Nanobody mutations against a Rikenellaceae thioredoxin

The target is thioredoxin from Rikenellaceae, with this sequence: MNNFKQTISRTTPTLVDFYATWCGPCRTMHPILDRLAETLGSRVTILRYDIDDPQNAELVAEHSVRSVPTLVLYRAGRVAWRGSGVVSADHLADIIARIEKER

The starting nanobody, numbered sequentially along the chain, is: EVQLVESGGGLVQPGGSLRLSCVGSGRTFRTNPTGWYRQAPGQEPEFLARILPDGSTTYADSVKGRFTISRDLAKSTVYLQMDYLKPEDTAVYYCNAFIDRTLHFAWGQGTQVTVSS

Predicted complex (target, then binder):
């Protein structure tokens, strides 16, 4: 994915959400991510990928997605953090703030 | 732990049909979304079909109209009926279940389907 690789290479953190439409915890996570985007604005880019969409099959395999939701935080082309399950907006904001201070 | 066993694969002529079975333990299919996937050598796994606990189903565009997912809860079995098979349907077919408690998938061992040209 050319757009994916360009986005995750930026110094602005990118939070990647691997989800499924039939996954209850994923549906809980989506408004949390919306609130995070509202709070942080341009400080974070949020990408969301449906694991059952055939267009995403390569990305899902490359990230070894074995659970949903799976959240991956990138900066400058490197994975800075990875988690699964529901994570609070405050917790994600703290992680992003820590990553913003790292070189 | 959840255990899934696929069966029903084999060799079939183009245009033929096969019915795959996925036998699960206990109440697996009553409470967990269950899906079928396939993987050909050198390719990424491909989603085919899913059945939810409420009985609703979804299909990938590539198989819609040819494949049908169904279940028999009394037999703890989920099925994939595959009609009008083509050589490009040749793959190992897997069932899985999404386990809410762990947020992980449980996978079967796979069953080989070969459609001879």
């Amino acid at each position: 994915m050319n757009n994916f690789k360009q986005t995750i290479s930026r110094t602005t953190p990118t939070l990647v959400d691997f989800y499924a439409t039939w996954c209850g915890p994923c549906r809980t996570m989506h408004p949390i991510l919306d609130r995070l985007a509202e709070t942080l604005g341009s400080r974070v880019t949020i990408l969301r990928y449906d694991i059952d969409d055939p267009q995403n099959a390569e990305l899902v395999a490359e990230h070894s997605v074995r659970s949903v939701p799976t959240l991956v935080l990138y900066r400058a082309g490197r994975v800075a953090w990875r988690g699964s399950g529901v994570v609070s907006a405050d917790h994600l904001a703290d992680i992003i703030a820590r990553i913003e201070k790292e070189r | 732990e959840v255990q899934l066993v696929e069966s029903g694969g084999g060799l079939v002529q183009p245009g033929g049909s096969l019915r795959l079975s996925c036998v699960g333990s206990g109440r697996t299919f009553r409470t967990n979304p269950t899906g079928w996937y396939r993987q050909a050598p050198g390719q990424e796994p491909e989603f085919l079909a899913r059945i939810l606990p409420d009985g609703s189903t979804t299909y990938a565009d590539s198989v819609k109209g040819r494949f049908t997912i169904s279940r028999d809860l009394a037999k703890s079995t989920v099925y994939l009926q595959m009609d009008y098979l083509k050589p490009e349907d040749t793959a190992v077919y897997y069932c899985n279940a999404f386990i809410d408690r762990t947020l992980h998938f449980a996978w079967g061992q796979g069953t080989q389907v070969t459609v001879s040209s």

All structures and changes in binding described here are computed predictions rather than measurements.

Trial 1 makes the mutation Pro33Gly in CDR1 of the starting nanobody, which is the first template. The proline rests against the target's Trp22. The modelled interface deteriorates sharply, and the variant cannot be placed reliably. Glycine removes the ring and frees the backbone, so both the contact and the shape of the loop probably suffer.

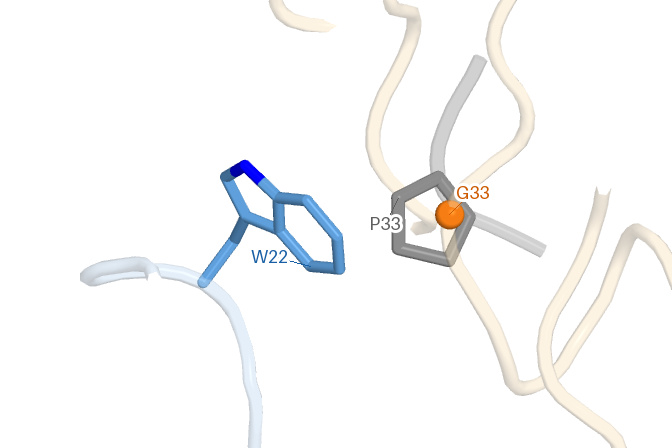
Pro33Gly beside the target's Trp22, with the old side chain in gray, the new one in orange and target residues in blue. The close-ups each come from a single predicted structure, whose polar contacts are dashed; only those that persist from model to model count as bonds in the text.

Trial 2 is Leu103Tyr in CDR3. The leucine touches the target's Pro25 and forms a backbone-to-backbone hydrogen bond with its Val68. The variant is predicted to bind more tightly and becomes the template. Tyrosine keeps these interactions and also reaches the target's Gly85, where the lack of a side chain plausibly lets a flat ring lie close. Elsewhere, the binder's Arg50, Asp61 and Asp100 gain packing against the target's Asp52, Pro54 and Pro25, respectively. The binder's Tyr37 loses its hydrogen bond to Asp52, and its Phe105 leaves the target's Ile51.

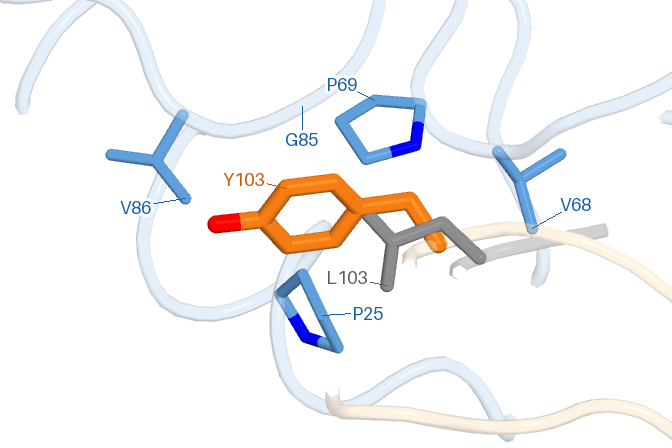
Leu103Tyr with the target's Pro25, Val68 and Gly85.

Trial 3, Phe105Leu, changes a CDR3 ring that lies against the target's Trp22 and Arg66. Predicted binding is much weaker, with no dependable binding arrangement. Leucine is still hydrophobic, which suggests that the site depends on the size and flat face of phenylalanine as well.

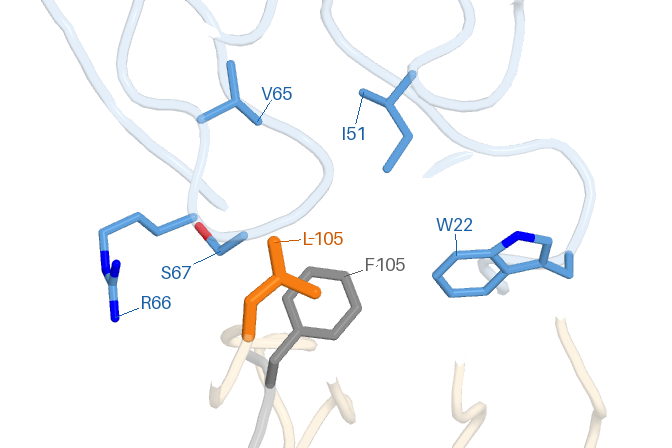
Phe105Leu with the target's Trp22, Ile51 and Arg66.

In trial 4 the mutation is Phe98Val, also in CDR3. This phenylalanine contacts the target's Trp22, Cys23 and Val68. The modelled interface deteriorates badly and the docking becomes uncertain. Valine is probably too short to span this nonpolar patch.

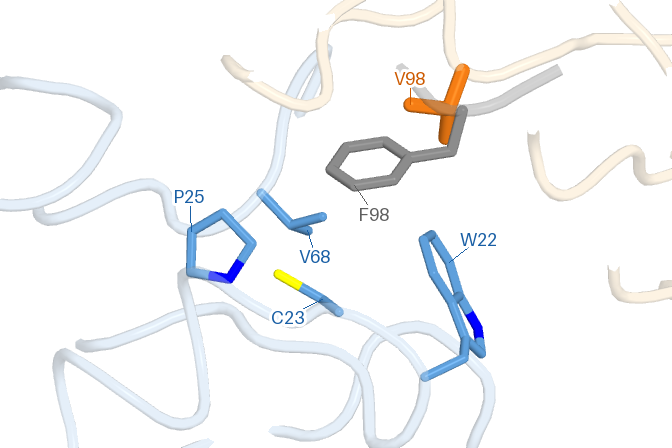
Phe98Val with the target's Trp22, Cys23 and Val68.

Trial 5 replaces the same ring through Phe98Lys. The variant is predicted to bind far more weakly, and no convincing complex emerges. Lysine has length but no broad face, and it would bring a charge among the target's Trp22, Cys23 and Val68, none of which can neutralize it.

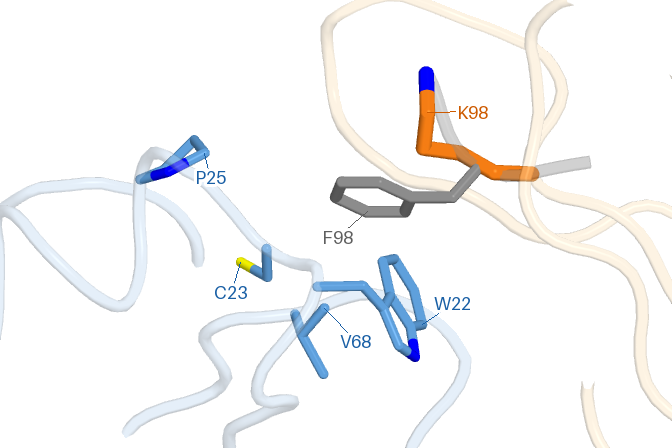
Phe98Lys with the target's Trp22, Cys23 and Val68.

Trial 6, Phe98Ile, puts an uncharged, branched side chain in place of the ring on that patch. The modelled interface is much worse, leaving the nanobody's position in doubt. Being hydrophobic and a little larger than valine is apparently not enough here.

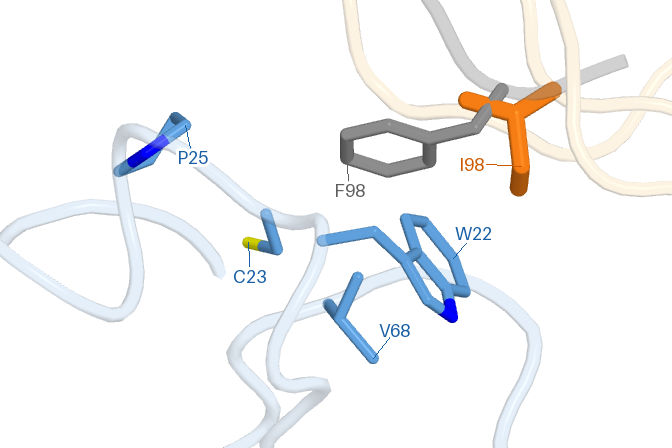
Phe98Ile with the target's Trp22, Cys23 and Val68.

Trial 7 is Tyr103Ile. The template's tyrosine touches the target's Pro25 and Gly85 while its backbone bonds to Val68. Predicted binding weakens greatly, and there is no trustworthy placement to inspect. Leucine supported a complex at this position, so loss of the ring is unlikely to be the whole cause. Isoleucine branches next to the backbone and may disturb the pairing with the target's Val68.

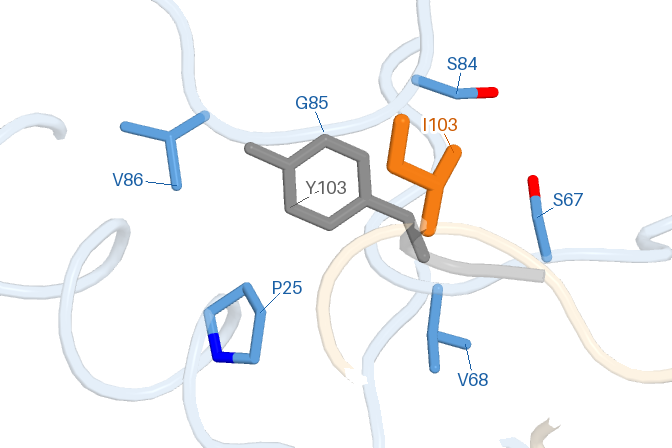
Tyr103Ile with the target's Pro25, Val68 and Gly85.

Trial 8 moves to CDR2 with Arg50Gln. The arginine lies against the target's Trp22 and Asp52 and forms a salt bridge with the latter. The modelled interface deteriorates severely, and the way the proteins meet is unresolved. Glutamine is shorter and neutral, so it cannot make the salt bridge and probably covers less of the tryptophan.

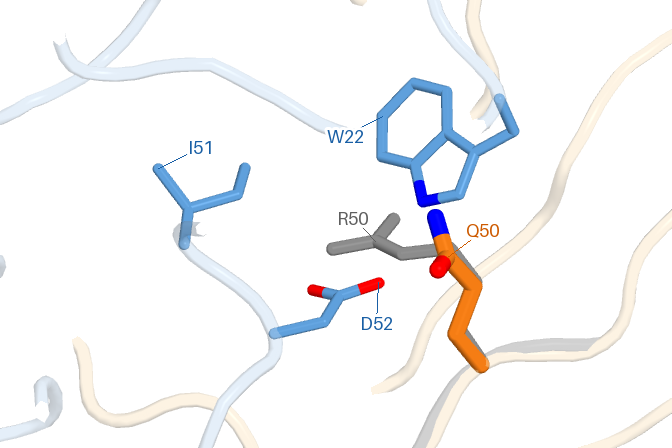
Arg50Gln, laid onto the template's pose, with the target's Trp22, Ile51 and Asp52.

In trial 9, Leu52Tyr alters another CDR2 residue that touches the target's Trp22. The prediction is for much weaker binding, without a well-defined complex. Several binder side chains already surround this tryptophan, and a longer, rigid ring may not fit among them.

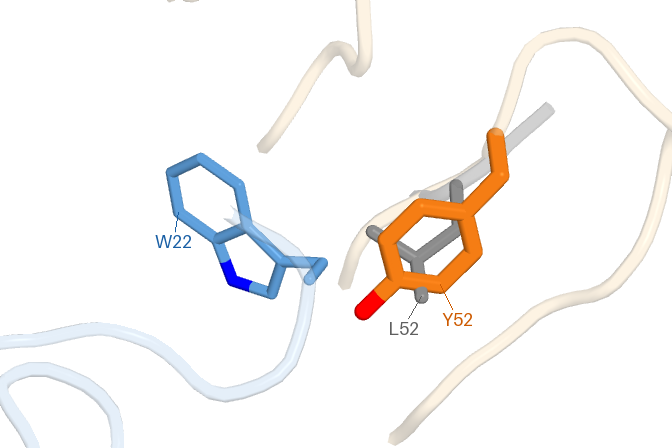
Leu52Tyr beside the target's Trp22.

Trial 10, Phe105Asp, returns to the ring that contacts the target's Trp22 and Arg66. The modelled interface worsens by a wide margin, and no reliable docking is found. Aspartate could in principle pair with the arginine, but that seems a poor exchange for the nonpolar surface against the tryptophan.

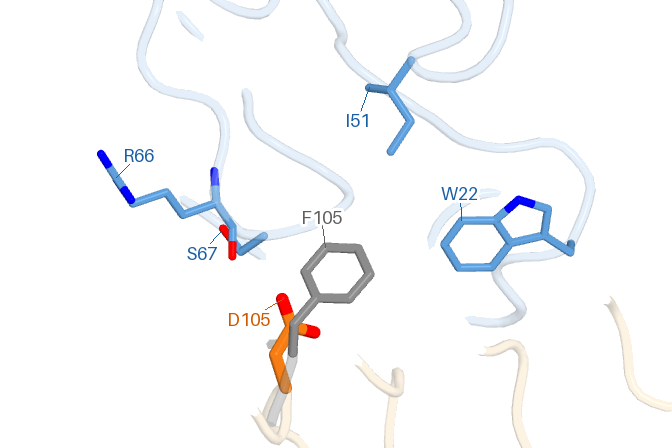
Phe105Asp, laid onto the template's pose, with the target's Trp22 and Arg66.

Trial 11 is Phe98Leu, again at the contact with the target's Trp22, Cys23 and Val68. This variant is predicted to bind far more weakly, with an uncertain orientation. Together with valine, lysine and isoleucine, leucine points to a need for an aromatic ring at position 98.

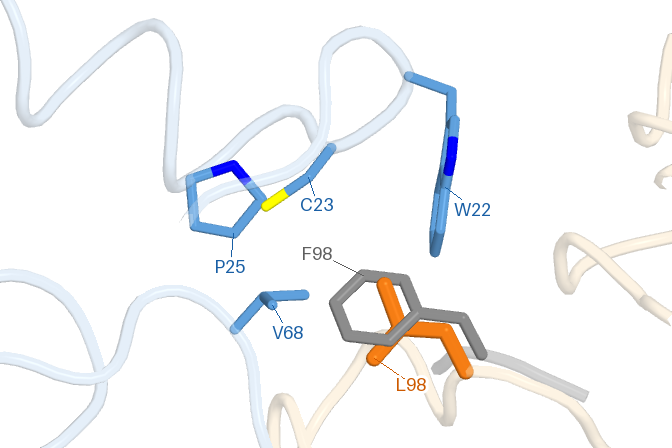
Phe98Leu with the target's Trp22, Cys23 and Val68.

Trial 12, Phe105Tyr, adds a hydroxyl to the ring beside the target's Trp22 and Arg66. The modelled interface deteriorates steeply and yields no credible arrangement. The hydroxyl may lack room or a hydrogen-bond partner. With the leucine and aspartate results, this suggests a site closely fitted to phenylalanine.

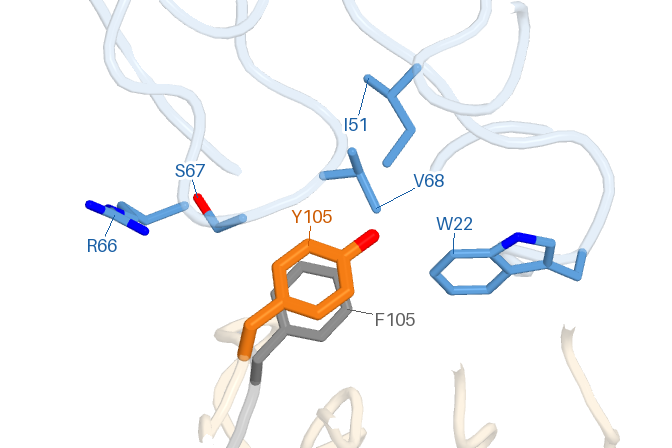
Phe105Tyr with the target's Trp22, Ile51, Arg66 and Val68.

Trial 13 makes Asp100Glu in CDR3, where the aspartate touches the target's Pro25. The modelled interface improves, and the mutation is carried into the template. Glutamate keeps the same charge and the same contact. The binder's Tyr37 regains its hydrogen bond to the target's Asp52, and its Phe105 trades the target's Arg66 for Ile51 and Val68. The packing that the binder's Arg50 and Asp61 gained earlier disappears. The longer side chain may let the loop settle differently, but its own contact does not explain the gain.

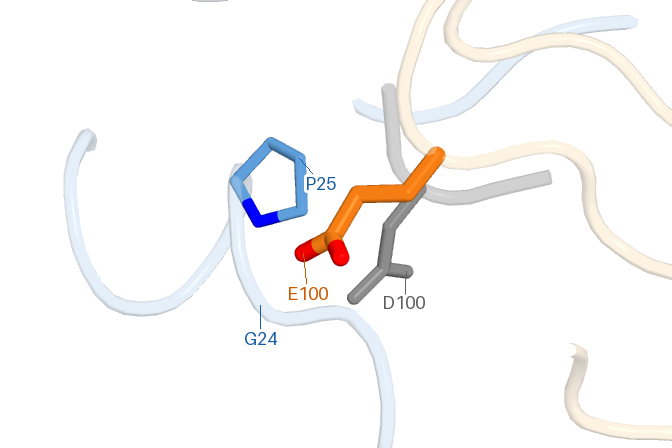
Asp100Glu with the target's Gly24 and Pro25.

Trial 14 is Thr31Val, at a CDR1 position with no lasting contact with the target. Predicted binding is essentially unchanged, and the template keeps threonine. Valine is similar in shape and makes no stable contact either, so exchanging a hydroxyl for a methyl probably matters little here.

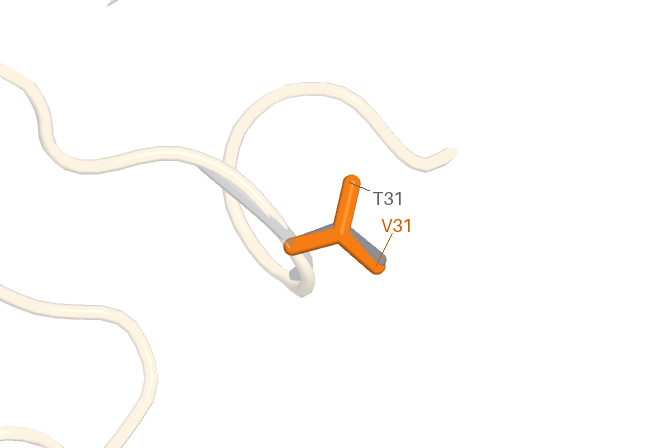
Thr31Val, with no target residue near enough to be drawn.

Trial 15, Tyr103Pro, replaces the residue that covers the target's Pro25 and Gly85 and pairs with the backbone of Val68. The variant is predicted to bind much more weakly. Proline still touches the target's Gly85 and makes a backbone hydrogen bond to Ser67, but the Pro25 contact and the Val68 bond are gone. The binder's Glu100 now bonds to the backbone of the target's Gly24, and its Phe105 replaces His104 against Ser67. Proline has no amide hydrogen and restricts the backbone, so, like isoleucine, it probably suits the pairing with Val68 poorly.

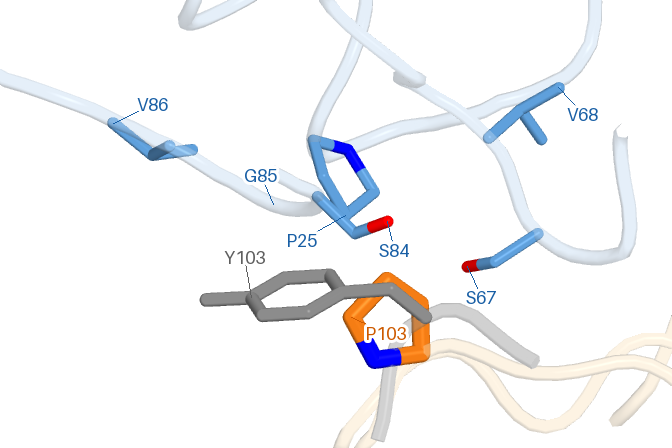
Tyr103Pro with the target's Pro25, Ser67, Val68 and Gly85.

Trial 16, Phe98Tyr, adds a hydroxyl to the ring that contacts the target's Trp22, Cys23 and Val68. The modelled interface improves, and this variant becomes the template. Tyrosine stays against Trp22 and Val68, loses Cys23, and forms a hydrogen bond to the backbone of Val68. The binder's Phe105 also picks up the target's Ser67. The likely advantage is that the ring is preserved while the hydroxyl finds a partner.

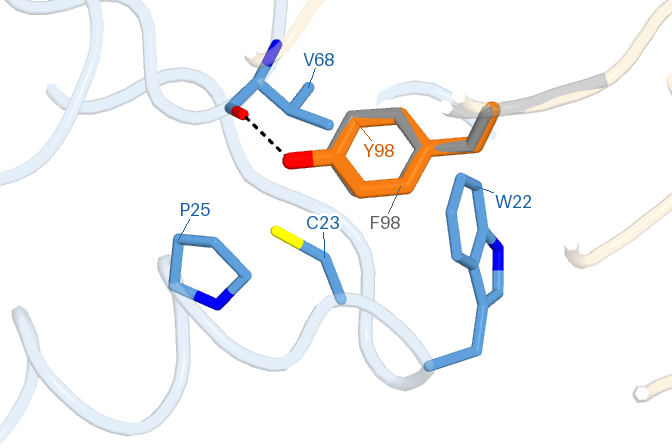
Phe98Tyr with the target's Trp22, Cys23 and Val68.

The best design carries Phe98Tyr/Asp100Glu/Leu103Tyr, all in CDR3. It has a confidently modelled interface and is predicted to bind far more tightly than the starting nanobody. Its sequence is: EVQLVESGGGLVQPGGSLRLSCVGSGRTFRTNPTGWYRQAPGQEPEFLARILPDGSTTYADSVKGRFTISRDLAKSTVYLQMDYLKPEDTAVYYCNAYIERTYHFAWGQGTQVTVSS

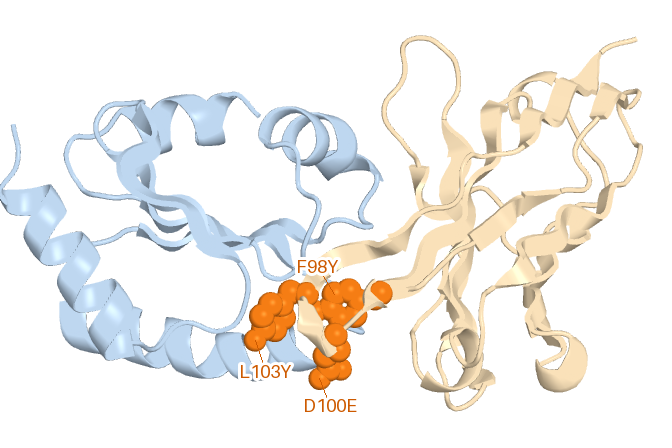
The final complex, with the target in pale blue, the nanobody in pale orange and the side chains that differ from the start as orange spheres.

The predictions favor a binder that closely surrounds the target's Trp22, here with Pro33, Arg50, Leu52, Tyr98 and Phe105. Binder position 98 appears to need an aromatic ring, preferably tyrosine, which can bond to the backbone of the target's Val68. Position 105 favors phenylalanine itself. Position 103 does best with tyrosine, which reaches the target's Pro25 and Gly85 while keeping the backbone pairing with Val68, and glutamate is preferred to aspartate at position 100.

The target's Asp52 appears to want a long, positive partner such as the binder's Arg50. The framework residues Tyr37 and Phe47 also meet Asp52, and the binder's His104 touches the target's Arg66 and Ser67, though none of these binder positions is varied. The predictions argue against aliphatic or charged replacements for the rings at 98 and 105, tyrosine at 52 or 105, glycine at 33, glutamine at 50, and isoleucine or proline at 103.